# Antibody Fv design against a BrnT family toxin

Target, a BrnT family toxin from Pseudomonadota: MHTEYDTQKDAVNLQKHGVSLALAREIDWSAVLCHVDSRADYNEVREVGYTLIDRRLYSVVFVQRGETMRIISLRKANSREVKHYETAIQSQ

Starting Fv: VH: QVQLVQSGAEVKKPGASVKVSCKASGYNIDFHSMNWVRQAPGQGLEWMGEIYFFFDATYYDEKFQGRVTMTRDTSISTAYMELSRLRSDDTAVYYCARRQGFALGGMDYWGQGTTVTVSS VL: DIQMTQSPSFLSASVGDRVTITCRASQSINYYLAWYQQKPEKAPKRLIYKASTLDSGVPSRFSGSGSGTEFTLTISSLQPEDFATYYCQQNSHGLSTFGQGTKLEIK

Structure prediction before any mutation:
Amino acid sequence: MHTEYDTQKDAVNLQKHGVSLALAREIDWSAVLCHVDSRADYNEVREVGYTLIDRRLYSVVFVQRGETMRIISLRKANSREVKHYETAIQSQ
Amino acid sequence: QVQLVQSGAEVKKPGASVKVSCKASGYNIDFHSMNWVRQAPGQGLEWMGEIYFFFDATYYDEKFQGRVTMTRDTSISTAYMELSRLRSDDTAVYYCARRQGFALGGMDYWGQGTTVTVSS
Amino acid sequence: DIQMTQSPSFLSASVGDRVTITCRASQSINYYLAWYQQKPEKAPKRLIYKASTLDSGVPSRFSGSGSGTEFTLTISSLQPEDFATYYCQQNSHGLSTFGQGTKLEIK
């Protein structure tokens, strides 16, 4: 389980969202809630998901390449997303 | 244990619609997608599409675009597949199947199948 | 649209034989391919995913190989319970496609 990212995309992500893509090293990939990104312009299948990092919910966009996860973007989830996620966990 | 239990067999006339249910148990359905696959008598498996429960996001094979609607009811852990404007060549066994983990995984658990017969 | 072609469509073999089934993709699917076994009147059962990873509880006589456009399923020593139809499935590119199936009959 390895993560990788483009350094230019990291700089953009940090500027736009206040989060470095390096934080993705902390993702527990066994606990990621995700689905296929339906945007048709990508050469690879992107997945969009939610994951907890240090008890805070993040939204992550990634591509799976074997045992390597390529991180495209990472941002803190907004309050609506947090509530929806908490409801899904509790409805278990 | 993970179980997918489907609704019973259906007999329909051409032009009608059918709605098959798939009740999931033994796991948190919000963390997986549900796929629908059909099999005509003596034929192979044909993927129809999938729905992600948490995201309420659907993806359909182009062959079924405009005739299929996949929905879910998370309160009862149930997925639905509705196929409209039925034709005789829609006669098949319809399966629901859970996708393992990420979108690039295979279908690790399958329902028992629902036979839909379309005849005049 | 990715097409999956299996060969052969039909195969007859004896208990103990080594059996190979081939699946070909119309364009590269990397290693995102699964193999399924379906017995009469039963739902399919996954055998292999990611081209070569054996599912839990699947006998070691089953193996998968390949990447890109060409994939094989091998049964090293055929057993009576292996009489079934086998399907490959691509799950690359966010949509799924099945091969047409290989019916395996045991003499």
């Amino acid at each position: 389980m390895h993560t990788e990212y483009d350094t230019q995309k990291d700089a953009v992500n940090l500027q736009k969202h206040g989060v470095s893509l390096a934080l993705a090293r902390e993702i527990d990939w066994s606990a990621v809630l995700c689905h296929v990104d339906s945007r048709a312009d990508y050469n690879e299948v992107r997945e969009v998901g939610y994951t907890l990092i240090d008890r805070r919910l993040y939204s992550v966009v990634f591509v799976q390449r074997g045992e390597t996860m390529r991180i495209i973007s990472l941002r803190k989830a907004n309050s609506r997303e947090v509530k929806h996620y908490e409801t899904a966990i509790q409805s278990q | 244990q993970v179980q997918l239990v489907q609704s019973g067999a259906e007999v329909k006339k051409p032009g009608a619609s059918v709605k098959v249910s798939c009740k999931a148990s033994g796991y948190n359905i919000d963390f997986h997608s549900m796929n629908w696959v059909r099999q005509a008598p003596g034929q192979g498996l044909e993927w129809m599409g999938e729905i992600y429960f948490f995201f309420d996001a659907t993806y359909y094979d182009e062959k079924f675009q405009g005739r299929v609607t996949m929905t879910r009811d998370t309160s009862i852990s149930t997925a639905y597949m509705e196929l409209s404007r039925l034709r005789s060549d829609d006669t098949a066994v319809y399966y629901c199947a859970r996708r393992q983990g990420f979108a690039l995984g295979g279908m690790d658990y399958w329902g028992q199948g629902t036979t839909v017969t379309v005849s005049s | 649209d990715i097409q999956m072609t299996q060969s052969p469509s039909f195969l007859s073999a004896s208990v103990g034989d080594r059996v190979t089934i081939t699946c070909r993709a119309s364009q590269s699917i990397n290693y995102y391919l699964a193999w399924y076994q379906q017995k009469p009147e039963k739902a399919p059962k996954r055998l292999i995913y990611k081209a070569s990873t054996l599912d839990s509880g699947v006998p070691s006589r089953f193996s998968g190989s390949g990447s890109g456009t060409e994939f094989t399923l091998t049964i090293s020593s055929l057993q009576p319970e292996d009489f079934a139809t086998y399907y490959c499935q691509q799950n690359s590119h966010g949509l799924s496609t099945f091969g047409q199936g290989t019916k395996l009959e045991i003499k």

HC and LC mark the antibody's heavy and light chains. Numbering runs sequentially along each chain.

The site spans the target's strands and adjoining helices and loops. HC Phe54 and Phe55 in CDR-H2 cover target Leu33 and its surroundings, with CDR-H1 alongside near target Ala88. In CDR-H3, HC Phe102 lies against a largely hydrophobic patch including target Trp29, Phe62 and Met69. LC Tyr31 and Tyr32 hydrogen bond to the target backbone at Gly66 and Gln64, respectively.

All structures and binding outcomes here are predictions, with no measurements behind them. Each mutant is made from, and compared with, the baseline: the best design so far.

## Mutant 1

HC Y27Q with HC F54I is predicted to bind far worse, so the starting design remains the baseline. HC Tyr27 only grazes target Gln92, whereas HC Phe54 nestles among target Leu33, Tyr50, His84, Tyr85 and Ala88. Isoleucine may fit these aromatic surroundings poorly, but the mutant has no reliable pose and neither mutation is tested alone.

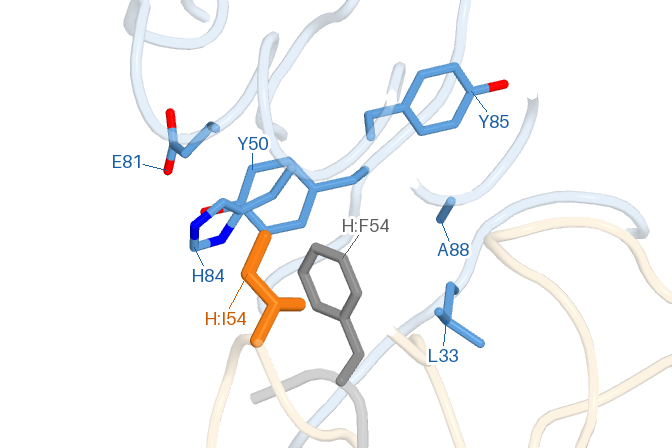
HC F54I, with the old side chain gray, the new one orange, and target residues including Leu33, Tyr50 and Tyr85 blue. Dashes in these pictures mark polar contacts in a single prediction; the discussion ignores those that don't recur across predictions.

## Mutant 2

Pairing HC F54Y with LC Y32S is expected to reduce affinity sharply, and both are dropped. Tyrosine keeps the ring at HC 54 but adds a hydroxyl that may be hard to bury. Serine is probably too short to reproduce the LC Tyr32 hydrogen bond to the target Gln64 backbone. Without a dependable pose, either explanation remains open.

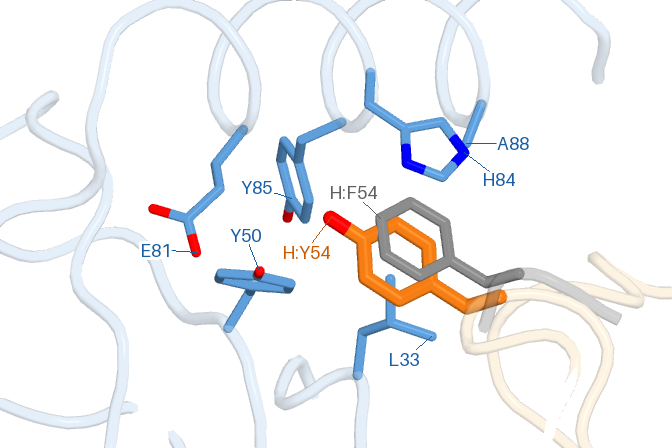
HC F54Y laid onto the earlier design's pose, near target Leu33, Tyr50, His84 and Tyr85.

## Mutant 3

With HC F54N and Y59D, the modelled interaction gets much weaker, and the baseline stays. Small polar side chains replace both the hydrophobic HC Phe54 and HC Tyr59, which hydrogen bonds to target His35 and the Val36 backbone. Again the complex cannot be placed with confidence. Losing HC Phe54 is common to mutants 1 to 3, suggesting, without proving, that it anchors the interface.

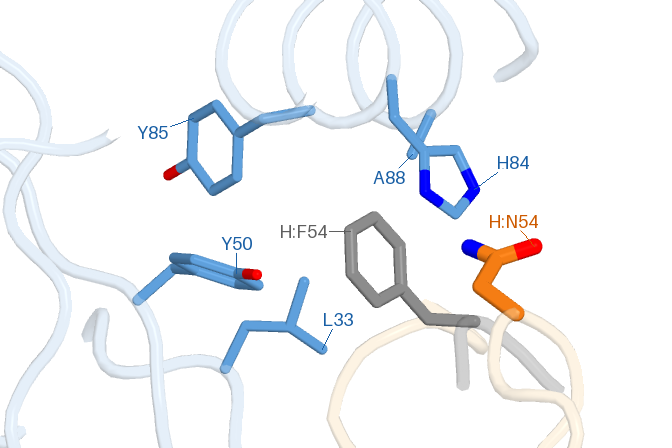
HC F54N superimposed on the earlier design's pose, with target Leu33, Tyr50, His84, Tyr85 and Ala88.

## Mutant 4

HC A57I is expected to enhance affinity greatly and becomes the baseline. Alanine at this CDR-H2 position scarcely reaches target His35, while isoleucine rests against it, plausibly filling a gap beside the ring. Nearby, HC Tyr52 gains packing on target Val36 and a hydrogen bond to its backbone, although HC Tyr59 loses its bond to target His35.

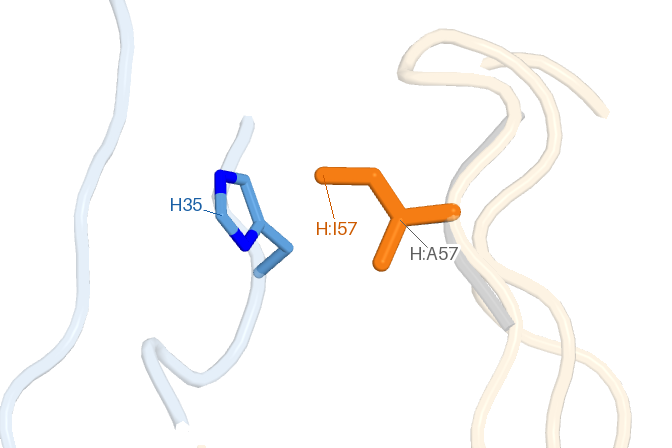
HC A57I beside target His35.

## Mutant 5

The mutant carrying HC D30Y and F31R outperforms the baseline in silico, and both CDR-H1 mutations are kept. HC Asp30 only skims the surface, whereas tyrosine covers target Leu33, Ala88 and Gln92 and hydrogen bonds to Gln92. HC Arg31 keeps phenylalanine's contact with target Leu33, gives up Ile89 and bonds to the Ser30 backbone.

Elsewhere, the HC Phe54 backbone gains a bond to target His84, and LC Tyr32 gains one to the target Val45 backbone. Replacing a carboxylate beside nonpolar residues may help, but the two mutations are not separated.

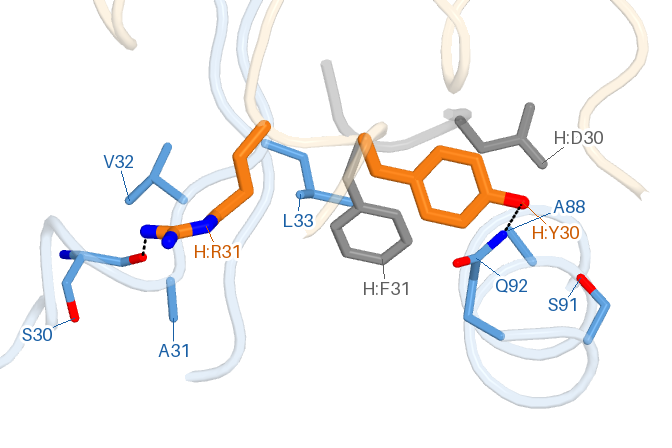
HC D30Y and F31R with target Ser30, Leu33, Ala88 and Gln92.

## Mutant 6

HC Y30L, R31F and L104M leave predicted binding about the same, so the baseline holds. HC Leu30 loses the hydrogen bond to target Gln92 but still lies along that helix end. HC Phe31 trades the bond to target Ser30 for packing on Ala31, Val32 and Ile89, while HC Met104 meets target Gln64 as leucine does. Added nonpolar contact may offset the lost bonds.

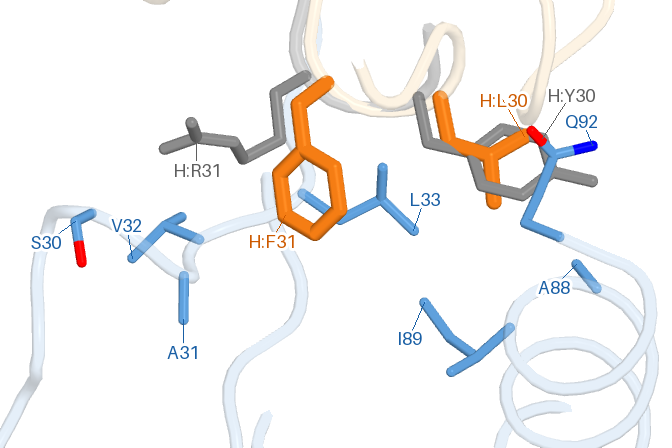
HC Y30L and R31F near target Ser30, Val32, Leu33, Ile89 and Gln92.

## Mutant 7

Combining HC L104M with LC Y31Q and H93G is expected to give a stronger binder, and all three carry forward. HC Met104 keeps the contact with target Gln64. LC Gln31 gives up tyrosine's bonds to the target backbone at Gln64 and Gly66, and LC Gly93 gives up histidine's at target Asp41 and Tyr42.

Meanwhile, LC Ser28 gains packing on target Asn43, and the LC Asn30 backbone bonds to it. Smaller side chains may let the light chain settle against this loop, though the contacts alone do not explain the gain.

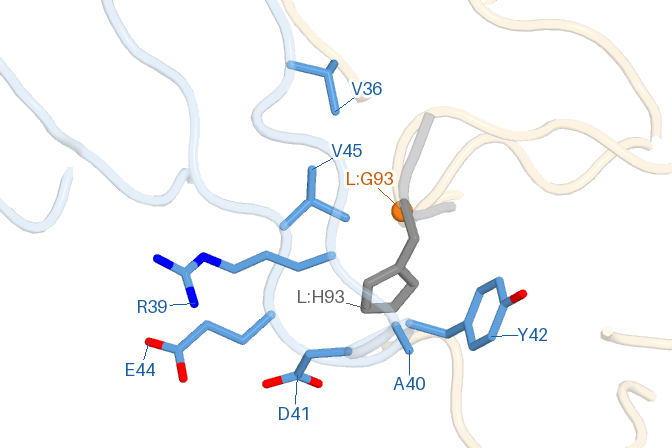
LC H93G beside target Arg39, Ala40, Asp41 and Tyr42.

## Mutant 8

HC I29V and F102L with LC I29V underperform in silico and are discarded. Both position 29 residues are marginal to the interface before and after. HC Phe102 spans target Trp29, Val32, Cys34, Phe62 and Met69, but leucine retains only Phe62. Poorer coverage of this hydrophobic patch is the likeliest cause, although the valines could also alter loop shape.

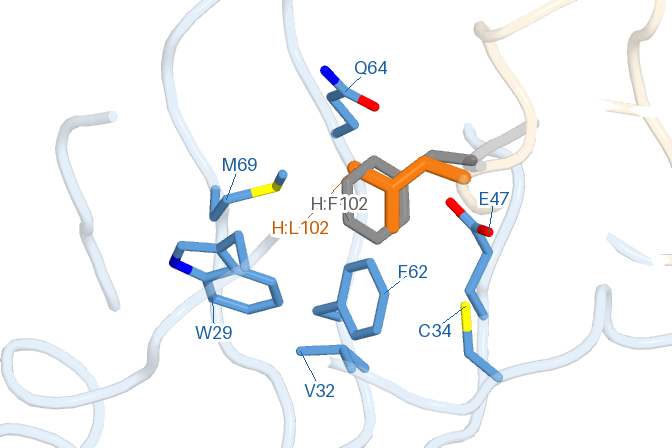
HC F102L among target Trp29, Val32, Cys34, Phe62 and Met69.

## Mutant 9

The modelled interaction is essentially unchanged by HC I29V, HC Y30L and LC S92F, and none is adopted. HC Val29 remains peripheral, and HC Leu30 swaps the bond to target Gln92 for contact with Ile89. In CDR-L3, LC Phe92 loses serine's bond to the target Tyr42 backbone but spreads over Tyr42 to Val45. These exchanges appear to balance.

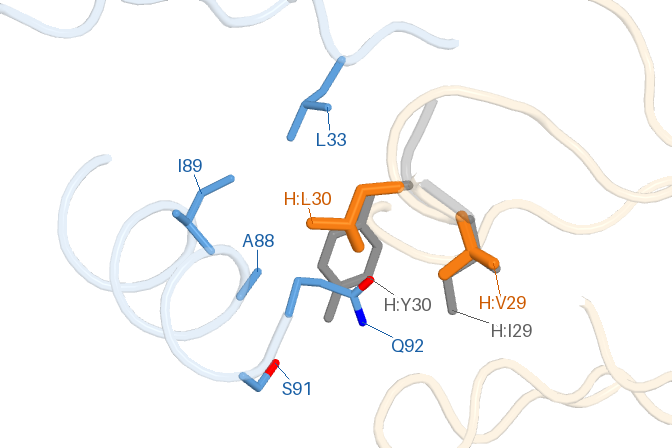
HC I29V and Y30L with target Leu33, Ala88, Ile89 and Gln92.

## Mutant 10

HC Y30L and H32G plus LC D55S perform on a par with the baseline in silico and do not replace it. HC Leu30 again offers packing in place of tyrosine's hydrogen bond. Neither HC 32 nor LC 55 touches the target consistently in either form, which fits the neutral result.

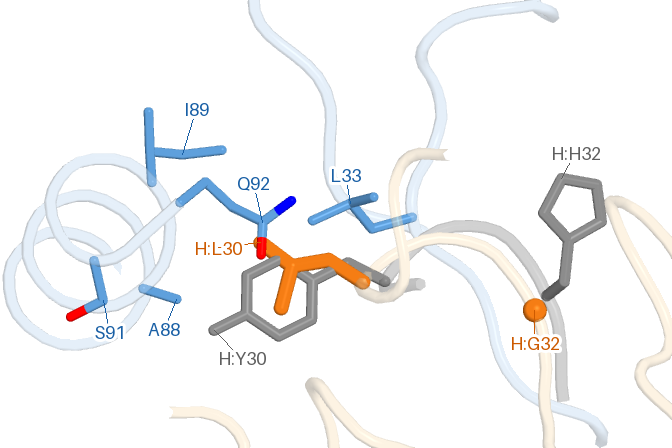
HC Y30L and H32G, shown with target Leu33, Ala88, Ile89 and Gln92.

## Mutant 11

HC Y30L alone is predicted to bind about equally well, so tyrosine stays. Leucine preserves contact with target Leu33, Ala88 and Gln92 and adds Ile89, but its side chain cannot hydrogen bond. This isolated mutation suggests that covering the surface matters more than having a hydroxyl.

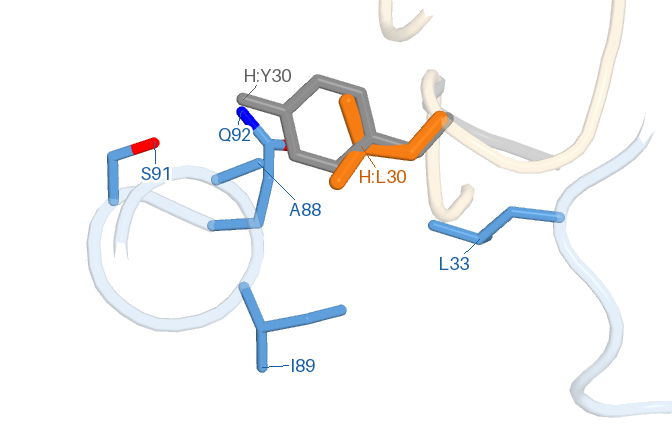
HC Y30L against target Leu33, Ala88, Ile89 and Gln92.

## Mutant 12

HC I57A and A103M with LC S92F are expected to make a much weaker binder and are rejected. Returning to HC Ala57 undoes mutant 4, removing packing on target His35, and HC Tyr52 loses its bond to target Val36. HC Ala103 sits against target Val45 and Glu47, with a backbone hydrogen bond to Glu47. Methionine instead meets target Gln64 and Met69, perhaps because it cannot fit the original space. LC Phe92 trades target Tyr42 for Val45. The reversion probably contributes, but methionine's share is unknown.

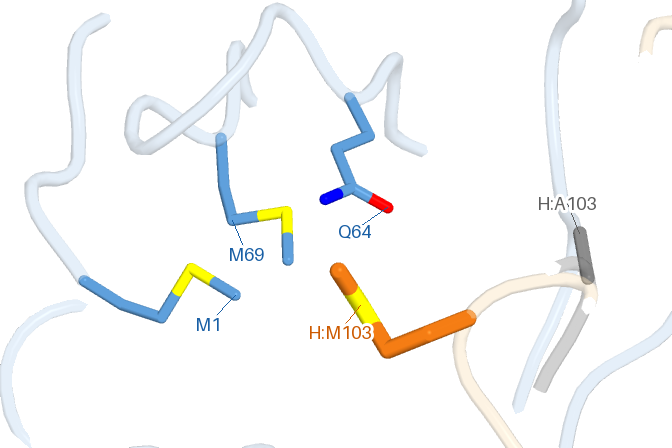
HC A103M near target Met1, Gln64 and Met69, with the old binder laid onto the new pose.

## Mutant 13

HC G101M together with LC K50H and S92V is expected to reduce affinity, leaving the baseline in place. LC His50 loses lysine's salt bridge to target Glu67. HC Met101 reaches target Ser30, where glycine only brushes Cys34. LC Val92 still touches target Tyr42 but no longer bonds to it, and its backbone bonds to target Arg39.

HC Arg99 also ends up close to that positively charged arginine. Less favorable electrostatics could explain the decline, though no mutation is isolated.

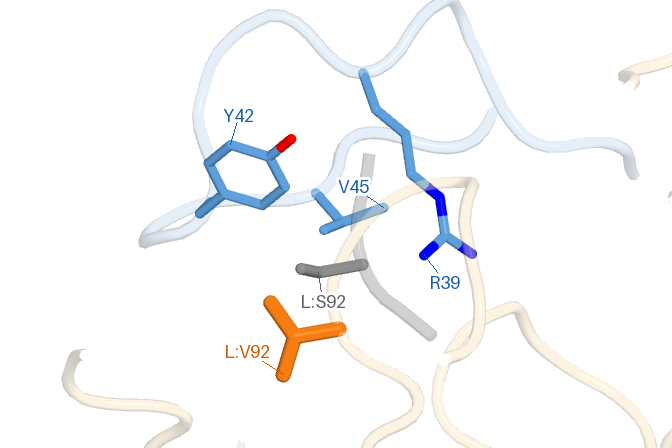
LC S92V with target Arg39, Tyr42 and Val45.

## Mutant 14

With HC Y30L and LC S92F, expected affinity holds roughly level, and neither is retained. HC Leu30 adds contact with target Ile89, while LC Phe92 leaves target Tyr42 for Asn43, Glu44 and Val45. Each loses a hydrogen bond, and the new packing seems only to compensate.

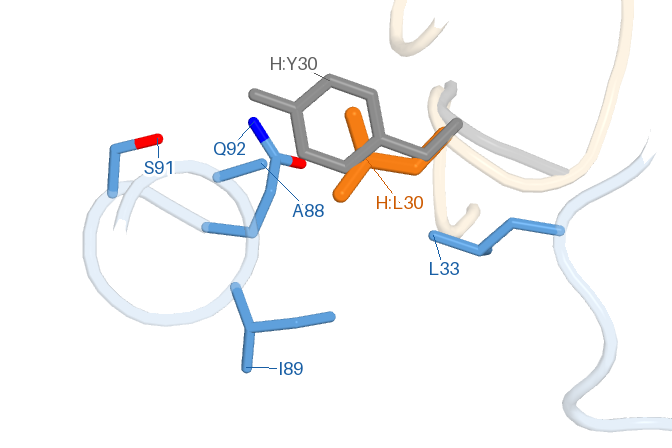
HC Y30L alongside target Leu33, Ala88, Ile89 and Gln92.

## Mutant 15

HC I57L and F102H with LC Y32Q underperform by a wide margin in silico and are set aside. HC Leu57 preserves contact with target His35. HC His102, however, only brushes target Trp29 and Val32, suggesting that a smaller, polar ring cannot replace phenylalanine on this patch. LC Gln32 also loses tyrosine's packing and hydrogen bond at target Val45, so both losses may contribute.

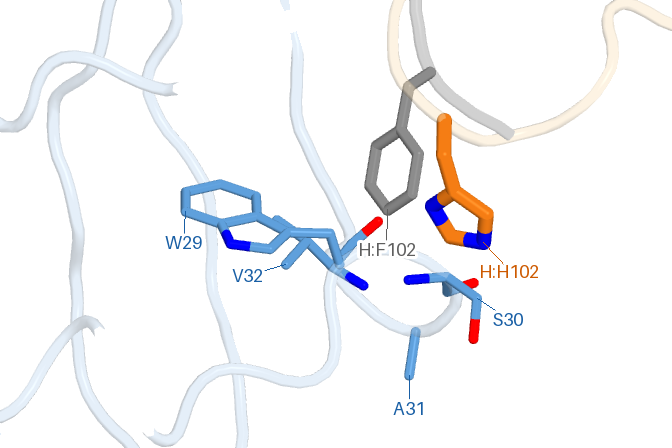
HC F102H near target Trp29, Ser30, Ala31 and Val32, with the old binder superimposed on the new pose.

## Mutant 16

The modelled interaction gets weaker with HC F102L and LC N91K, so the baseline stands. LC Lys91 reaches target Val36, whereas asparagine has no lasting contact. HC Leu102 again keeps only target Phe62 from phenylalanine's patch. The same loss with different partners in mutant 8 strengthens the case for a broad, nonpolar ring here.

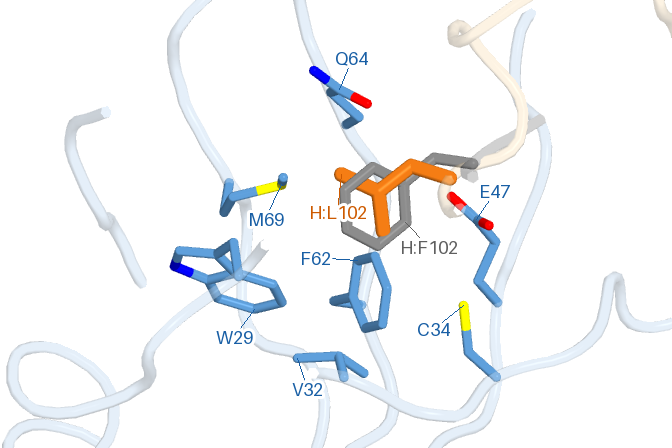
HC F102L with target Trp29, Val32, Cys34, Phe62 and Met69.

## Mutant 17

LC S92F alone makes little difference to predicted binding, and serine is kept. Phenylalanine gains packing on target Asn43, Glu44 and Val45 but loses serine's hold on Tyr42. LC Ile2 and Gln27 also leave target Tyr42, and LC Ser28 loses its bond to target Asn43. The ring apparently rearranges contacts without a net benefit.

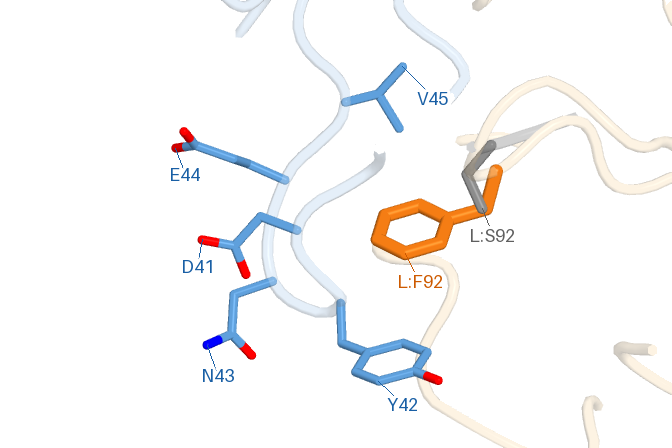
LC S92F beside target Asp41, Tyr42, Asn43, Glu44 and Val45.

## Final design

Mutant 7 is the best overall and is predicted to bind far better than the start, with a confidently modelled interface. It carries HC D30Y, F31R, A57I and L104M, plus LC Y31Q and H93G.

Final Fv: VH: QVQLVQSGAEVKKPGASVKVSCKASGYNIYRHSMNWVRQAPGQGLEWMGEIYFFFDITYYDEKFQGRVTMTRDTSISTAYMELSRLRSDDTAVYYCARRQGFAMGGMDYWGQGTTVTVSS VL: DIQMTQSPSFLSASVGDRVTITCRASQSINQYLAWYQQKPEKAPKRLIYKASTLDSGVPSRFSGSGSGTEFTLTISSLQPEDFATYYCQQNSGGLSTFGQGTKLEIK

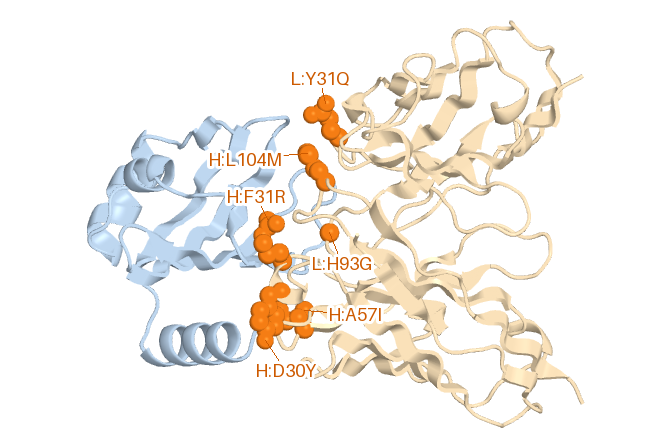
The final complex, with the target pale blue, the binder pale orange and side chains that differ from the start as orange spheres.

## What the target wants from a binder

The predictions favor phenylalanine at HC 54, between target Leu33 and the helix bearing Tyr85, and at HC 102, across the patch around target Trp29 and Phe62. Both preferences are inferred from combined mutations. The clearest single gain is isoleucine at HC 57, which is large enough to pack against target His35. HC Tyr52, Phe55 and Tyr59 support the same stretch of target.

The edges appear more tolerant. Tyrosine or leucine serves at HC 30, arginine or phenylalanine seems acceptable at HC 31, and serine or phenylalanine suits LC 92.

The predictions also favor keeping a small HC Ala103 beside target Glu47, LC Tyr32 on target Val45, and a positive LC Lys50 opposite target Glu67, although none is tested alone. They argue against shrinking either phenylalanine anchor or making it more polar, returning HC 57 to alanine, and bringing positive charge close to target Arg39.